A tryptophan on a helix near the C-terminus marked the binding site on the target, a NUDIX domain-containing protein from Spirulina. A proline, alanines and leucines formed a largely nonpolar surface around it, with acidic residues and a β-strand nearby. The binder was a 124-residue nanobody (VHH).

Target sequence: MAKKSKIRVIALALIHRGDDLFLSLGRDPETGREFCRALGGGVEFGETSADALRREFQEELQAELANVAYLGCIESLFTYNNIPHHEIIQLYRADFVDQKFYDLDVITFHEGDGCAKAERTKEARWIPLGELQTNPDRLVPAACWQYLDELAL

Starting nanobody: DVQLVESGGGLVHPGGSLRLSCAASGRTSGILIMGWFRQAPGKDREFVAAILLSIGRTYYADSVQGRFTISRDNDKNSVYLQMNSLKPEDTAVYYCAAYALSPNGNWDGLEEYWGRGTQVTVSS

Computed backbone of the complex, before any changes:
């Protein structure tokens, strides 16, 4: 009876390098759908979503963020690995403080619950906006497309 | 629903030019991206060009870069493809595509809309 379906509050950052977006790569093992998503993570009790964003980037990438600015809220309901998810996403724009992140083609990071038992490694890449425009369904959540005009592209 | 109507196709000699138009009607306020794809006989449909309507950012397939230009006219809910320096390998049916957010949610991705296509033939 007590299936725990939770609404999660997530903070995500749209970071760009010219016309490229910094996105994590994923694939749904049930459907085979490949997708791209801005990086971030869950908001914990007692922190603001902006603080959660900074903490997640520090934990996952050892990356400090600058110019963090709130863009808006996305309600995201989706199925992944045959499990329904419900997220309230606090979307931000941001920049990396350390210029090295702009020079790397691929960044491997550990996506986890913060306990560093991470057997889950993920890749993030700079993906050209034009590549996304050829198959726009790859960028999730789809409402991120609405916020691209607020980036300095 | 969004409906897309293409026009401007035809027969042209190599080196010539054509201008394709795509007029969108219906629920156009939700459209985020419009673009052009083409399909030659016996080949898969391929991307040609796209434009992000909010900021006007354009993107082109390598095979048409420098020869084709996509543009928009927000007042007419239309996009255009100016095709210059046409080659026989550009012969195809050209399809207009639009990608829109669903009015009832964002979790299933974008809704895709396609026109019926317009034939472009480049022949001596």

All structures and binding effects were computed rather than measured. Numbering ran sequentially along each chain, without an antibody scheme. Every mutation was made in the nanobody, starting from the best design so far, termed the baseline.

## Variant 1: p.Ile33Glu and p.Ser54Leu

Ile33 in CDR1 lay against target Pro136 and Trp145, and Ser54 in CDR2 against target Asp149. With glutamate and leucine in their places, the variant was predicted to bind far more weakly than the baseline. No reliable complex emerged. Burying a charge against nonpolar rings may have been costly, but the two mutations were not separated.

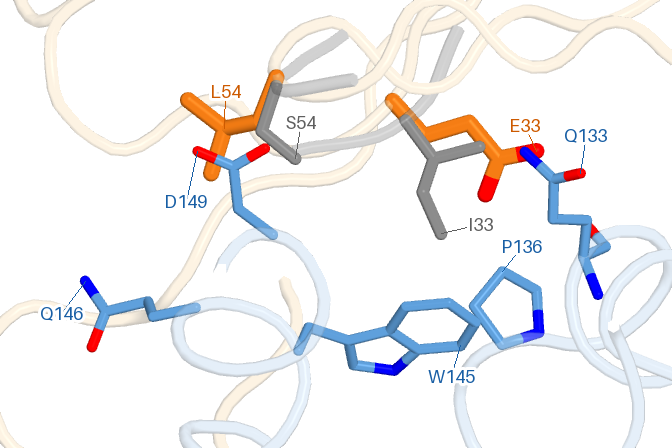
Mutations p.Ile33Glu and p.Ser54Leu, with old side chains in gray, new ones in orange, and target residues including Pro136, Trp145 and Asp149 in blue. Here and below, any dashes link polar atoms that lie close in one sampled model; the text goes by what most predictions agree on, which may be fewer bonds.

## Variant 2: p.Ile33Thr

Threonine replaced Ile33 beside target Pro136 and Trp145. Predicted binding after p.Ile33Thr was about the same, and isoleucine was retained. Thr33 left the tryptophan but kept the proline and hydrogen-bonded to target Gln133, perhaps offsetting the lost packing.

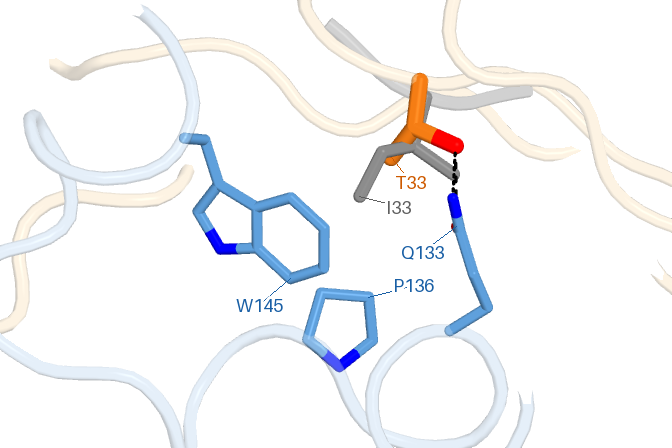
Mutation p.Ile33Thr with target Gln133, Pro136 and Trp145.

## Variant 3: p.Ile55Tyr and p.Leu110Tyr

Ile55 in CDR2 touched target Asp149 and Leu153, while Leu110 in CDR3 rested on target Pro136, Ala142 and Trp145. Changing both to tyrosine made the nanobody bind far worse in the prediction. It could not be placed with confidence, possibly because one or both bulky phenols did not fit.

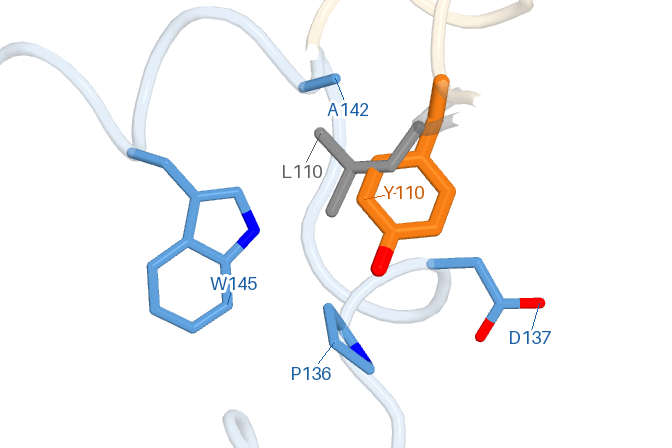
Mutation p.Leu110Tyr with target Pro136, Asp137, Ala142 and Trp145.

## Variant 4: p.Leu110Phe

Besides its nonpolar contacts, Leu110 made a backbone hydrogen bond to target Asp137. The computed effect of p.Leu110Phe was roughly neutral, leaving the baseline unchanged. Phe110 covered the same surface and touched the aspartate without that bond, suggesting that this pose had room for a ring but gained little from it.

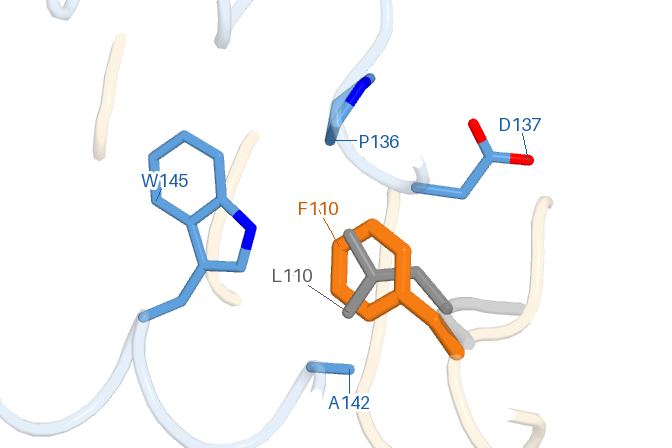
Mutation p.Leu110Phe beside target Pro136, Asp137, Ala142 and Trp145.

## Variant 5: p.Tyr59Leu

Tyr59 in CDR2 spanned Gly130 and Thr134 on a target helix. Relative to the baseline, p.Tyr59Leu lowered predicted affinity. Leu59 reached only the glycine, and nanobody Leu32 lost contact with target Gln146. The long, flat ring probably covered this helical face better.

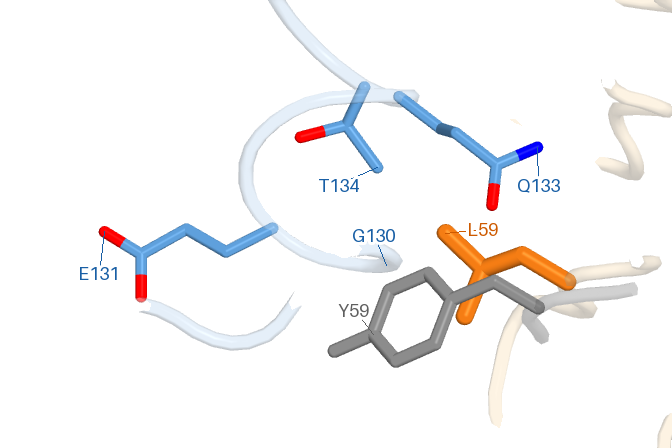
Mutation p.Tyr59Leu with target Gly130, Glu131, Gln133 and Thr134.

## Variant 6: p.Leu110Ala

Leu110, on target Pro136, Ala142 and Trp145, was shortened to alanine. Variant and baseline were predicted to bind about equally, and leucine stayed. Ala110 only grazed target Ala142, but nanobody Tyr99 gained contacts with target Asp137 and Ala142, and nanobody Trp107 with target Arg33. The rest of CDR3 apparently compensated.

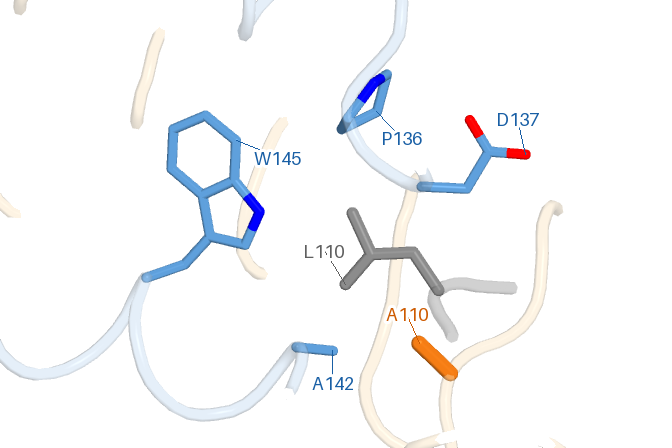
Mutation p.Leu110Ala with target Pro136, Asp137, Ala142 and Trp145.

## Variant 7: p.Asp108Ser

Asp108 in CDR3 had no persistent contact with the target. Predicted binding after p.Asp108Ser was far stronger, and this variant became the baseline.

Ser108 lay against target Ser76 and Phe78, hydrogen-bonded to the backbone of target Leu77, and paired its own backbone with that of target Ala142. Its neighbours engaged too: Asn106 bonded to the target Leu77 backbone, and Trp107 made backbone-to-backbone bonds with target Glu75 and Ala142. A small, uncharged side chain probably let the loop settle against the strand, outweighing a lost contact between nanobody Ile55 and target Leu153.

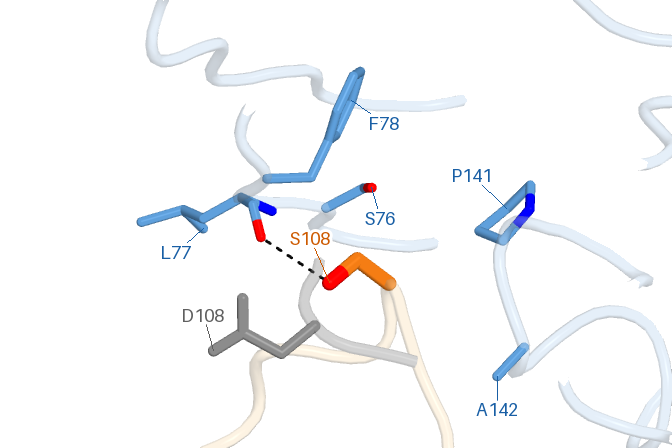
Mutation p.Asp108Ser, with the old binder laid onto the new pose, near target Ser76, Leu77, Phe78 and Ala142.

## Variant 8: p.Tyr99Gln

Tyr99 in CDR3 rested on target Pro136. In the Ser108 background, p.Tyr99Gln was predicted to make the nanobody bind far worse. No dependable pose was found. Aromatic rings stack well on proline, and a flexible amide presumably could not provide that support.

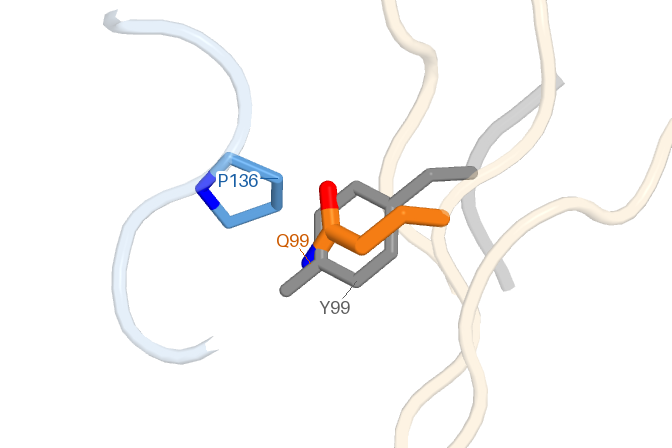
Mutation p.Tyr99Gln with target Pro136.

## Variant 9: p.Leu110Phe

Phenylalanine again replaced Leu110 on target Pro136, Ala142 and Trp145, now with Ser108 in the loop. The computed effect on binding was strongly detrimental. Phe110 kept those contacts and added target Asp137, but nanobody Trp107 lost backbone bonds to target Glu75 and Ala143, and Ser108 left target Ser76. Bulk that had been tolerated earlier seemed to displace the more closely seated loop.

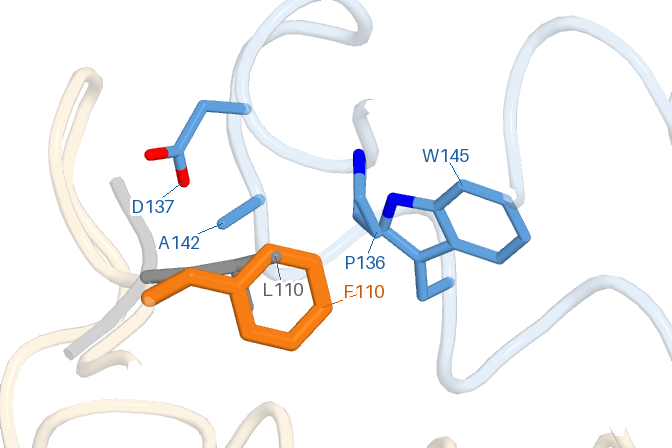
Mutation p.Leu110Phe among target Pro136, Asp137, Ala142 and Trp145.

## Variant 10: p.Ile33Leu

Ile33, against target Pro136 and Trp145, was exchanged for its isomer. The variant was a weaker predicted binder than the baseline. Leu33 traded the tryptophan for target Gln133, and CDR3 lost hydrogen bonds to target Glu75 and Leu77. Because threonine had left the tryptophan without penalty, albeit in an earlier background, β-branching may have mattered more than that contact.

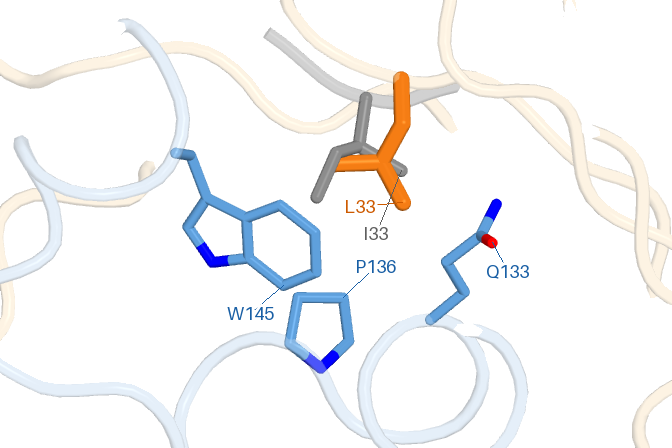
Mutation p.Ile33Leu with target Gln133, Pro136 and Trp145.

## Variant 11: p.Leu32Tyr and p.Thr58Ala

Leu32 in CDR1 contacted target Trp145 and Gln146, whereas Thr58 in CDR2 merely brushed target Gln133. Together, p.Leu32Tyr and p.Thr58Ala sharply lowered predicted affinity. Tyr32 kept both partners, Ala58 had no lasting contact, and CDR3 lost bonds to target Glu75, Leu77 and Ala142. The larger ring may have disturbed that loop, although a cost from Ala58 could not be excluded.

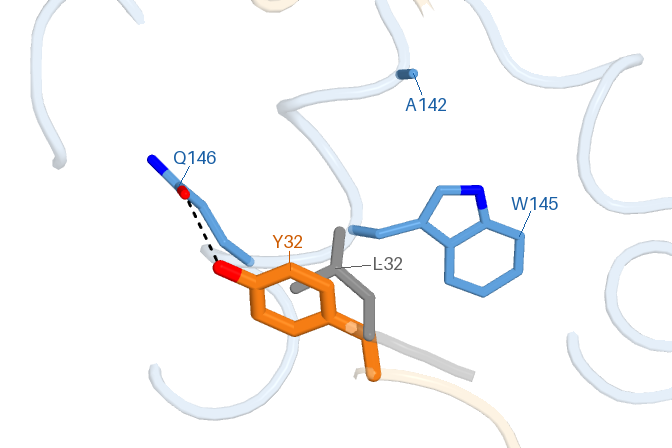
Mutation p.Leu32Tyr with target Ala142, Trp145 and Gln146.

## Variant 12: p.Ile55Leu and p.Leu110Phe

Leucine replaced Ile55 beside target Asp149, and phenylalanine replaced Leu110 on target Pro136, Ala142 and Trp145. Against the baseline, the variant was modelled to bind far more weakly. Both positions kept their partners, but CDR3 lost bonds to target Glu75 and Leu77. Given variant 9, Phe110 was probably sufficient to explain the decline.

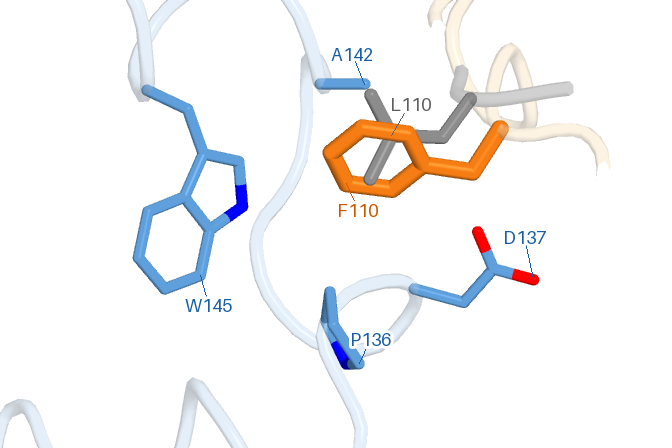
Mutation p.Leu110Phe near target Pro136, Asp137, Ala142 and Trp145.

## Variant 13: p.Ile33Tyr and p.Asn106Phe

Ile33 sat on target Pro136 and Trp145, and Asn106 in CDR3 hydrogen-bonded to the target Leu77 backbone. Expected binding after p.Ile33Tyr and p.Asn106Phe was far weaker. The pose was too uncertain to interpret. Crowding at position 33 and loss of the hydrogen-bonding amide at 106 were both plausible causes.

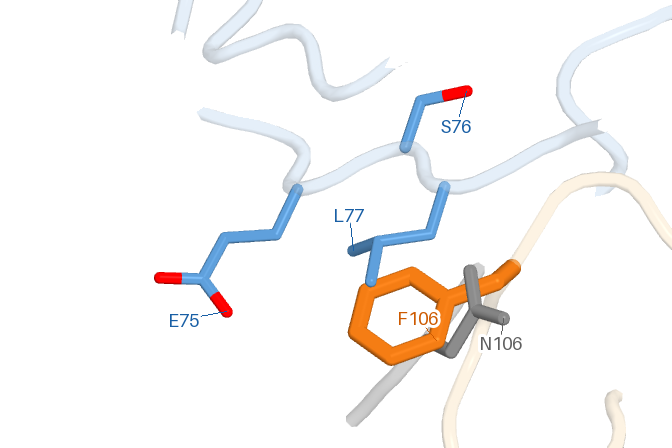
Mutation p.Asn106Phe with target Glu75, Ser76 and Leu77.

## Variant 14: p.Ile55Leu

Ile55, next to target Asp149, was now changed alone. With p.Ile55Leu the nanobody was predicted to bind much as before, and the mutation was not kept. Leu55 also reached target Leu148, to no evident benefit. This supported Phe110 as the liability in variant 12.

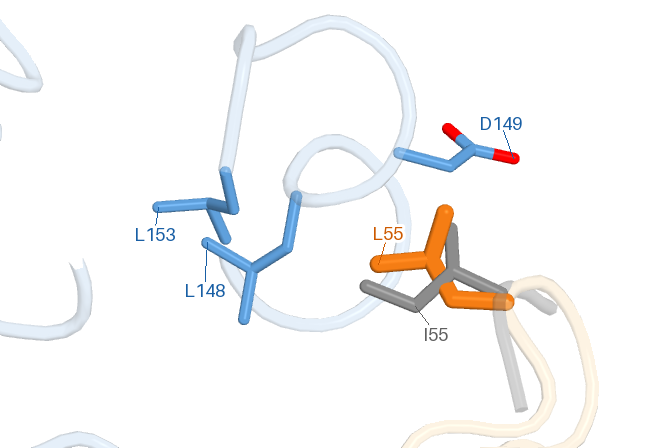
Mutation p.Ile55Leu with target Leu148, Asp149 and Leu153.

## Variant 15: p.Leu32Phe

Phenylalanine replaced Leu32 against target Trp145 and Gln146. The predicted effect on binding was detrimental. Phe32 exchanged the glutamine for target Pro136. Despite new contacts elsewhere, nanobody Trp107 lost its backbone bonds to target Glu75, Ala142 and Ala143. As in variant 11, a ring at position 32 appeared to unsettle CDR3.

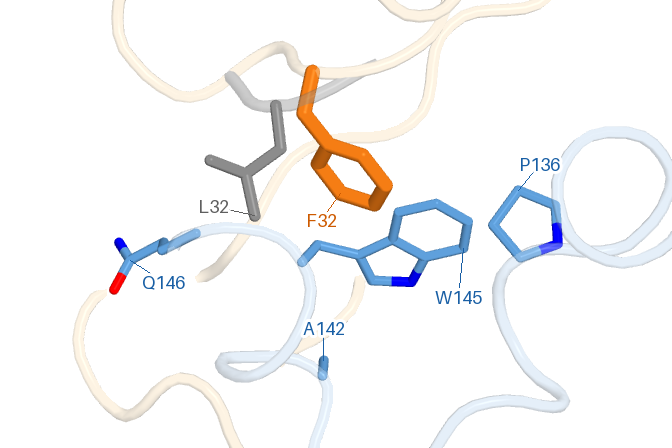
Mutation p.Leu32Phe with target Pro136, Ala142, Trp145 and Gln146.

## Variant 16: p.Asn104Asp and p.Trp107Gln

In CDR3, Asn104 had no stable target contact, while Trp107 touched target Ala143 and formed backbone bonds with target Glu75, Ala142 and Ala143. The variant carrying p.Asn104Asp and p.Trp107Gln was a stronger predicted binder than the baseline and replaced it.

Gln107 preserved those interactions, added contact with target Ile74 and made a further hydrogen bond to the target Glu75 backbone, although nanobody Ser108 left target Phe78. A slender polar side chain may have suited the strand better than an indole. Asp104 remained unengaged, but its contribution was not tested separately.

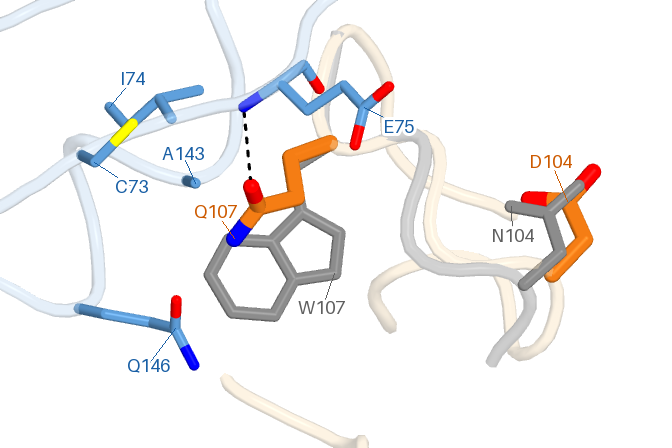
Mutations p.Trp107Gln and p.Asn104Asp with target residues including Ile74, Glu75 and Ala143.

## Variant 17: p.Ile55Arg

Ile55 still bordered target Asp149. Mutation p.Ile55Arg left predicted affinity near the baseline and was not carried forward. Arg55 touched target Asp149 and Ala152 without forming a salt bridge, and nanobody Arg57 lost its bond to the target Leu153 backbone. An opposite charge alone seemed to offer little here.

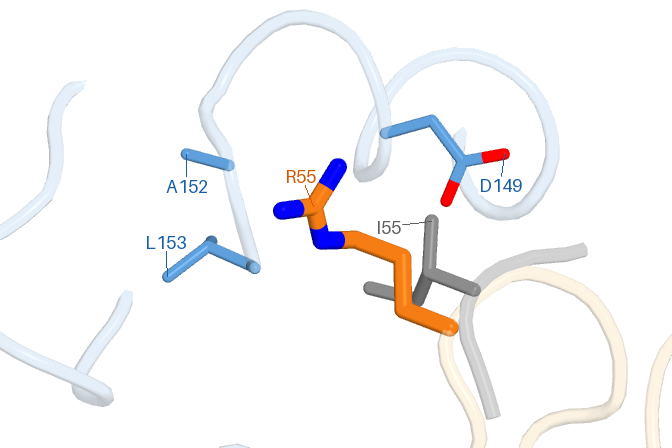
Mutation p.Ile55Arg with target Asp149, Ala152 and Leu153.

## Variant 18: p.Leu52Ile

Leu52 in CDR2, which at this stage touched only target Leu148, became isoleucine. The variant was predicted to bind more tightly than the baseline and was adopted. Ile52 reached target Leu129, Gln133, Trp145 and Leu148. Nanobody Ile55 and Arg57 gained packing against target Leu148 and Asp19, respectively, and nanobody Leu110 regained its backbone bond to target Asp137. Moving the branch closer to the backbone probably improved the fit between the target helices.

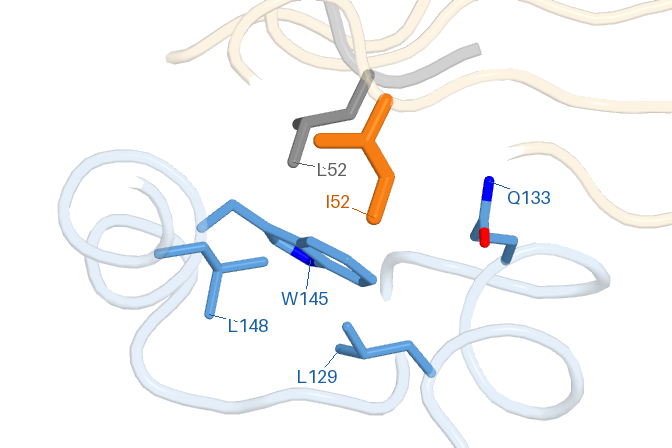
Mutation p.Leu52Ile with target Leu129, Gln133, Trp145 and Leu148.

## The final design and the target's preferences

The best design combined p.Leu52Ile, p.Asn104Asp, p.Trp107Gln and p.Asp108Ser. It had a confidently modelled interface and was predicted to bind far better than the starting nanobody.

Final nanobody: DVQLVESGGGLVHPGGSLRLSCAASGRTSGILIMGWFRQAPGKDREFVAAIILSIGRTYYADSVQGRFTISRDNDKNSVYLQMNSLKPEDTAVYYCAAYALSPDGNQSGLEEYWGRGTQVTVSS

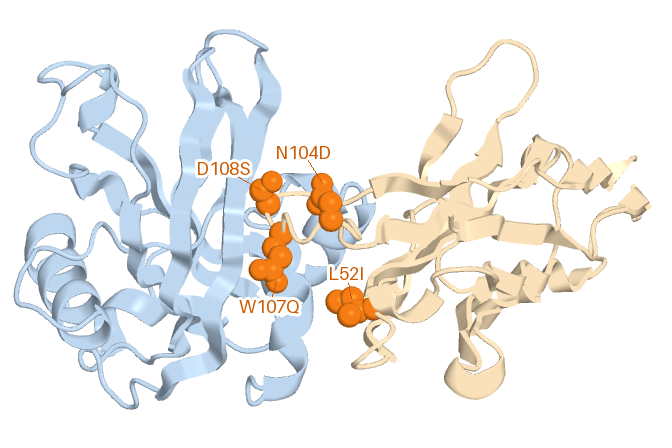
The final complex, with the target in pale blue, the binder in pale orange, and side chains that differ from the start as orange spheres.

The predictions favored a CDR3 hydrogen-bonded to the target backbone at Glu75, Leu77, Ala142 and Ala143. On the nanobody, this meant a small, neutral Ser108 beside the amides Asn106 and Gln107, the last tested only together with Asp104. Around target Pro136, Trp145 and Leu148, they favored aliphatic nanobody side chains: leucine at 32 and 110, and β-branched residues at 33 and 52. Tyrosine was preferred at nanobody positions 59 and 99, over target Gly130 and Thr134 and over target Pro136, respectively. Nanobody Phe47, on target Thr134, and nanobody Arg57, salt-bridged to target Asp19, were never varied, while position 55 tolerated leucine or arginine.

The predictions disfavored replacing either tyrosine with the smaller residues tried, leucine at 33, and aromatic rings at 32 or, once CDR3 was seated, at 110. Added local contacts did not pay when they came at the expense of that loop's backbone hydrogen bonds.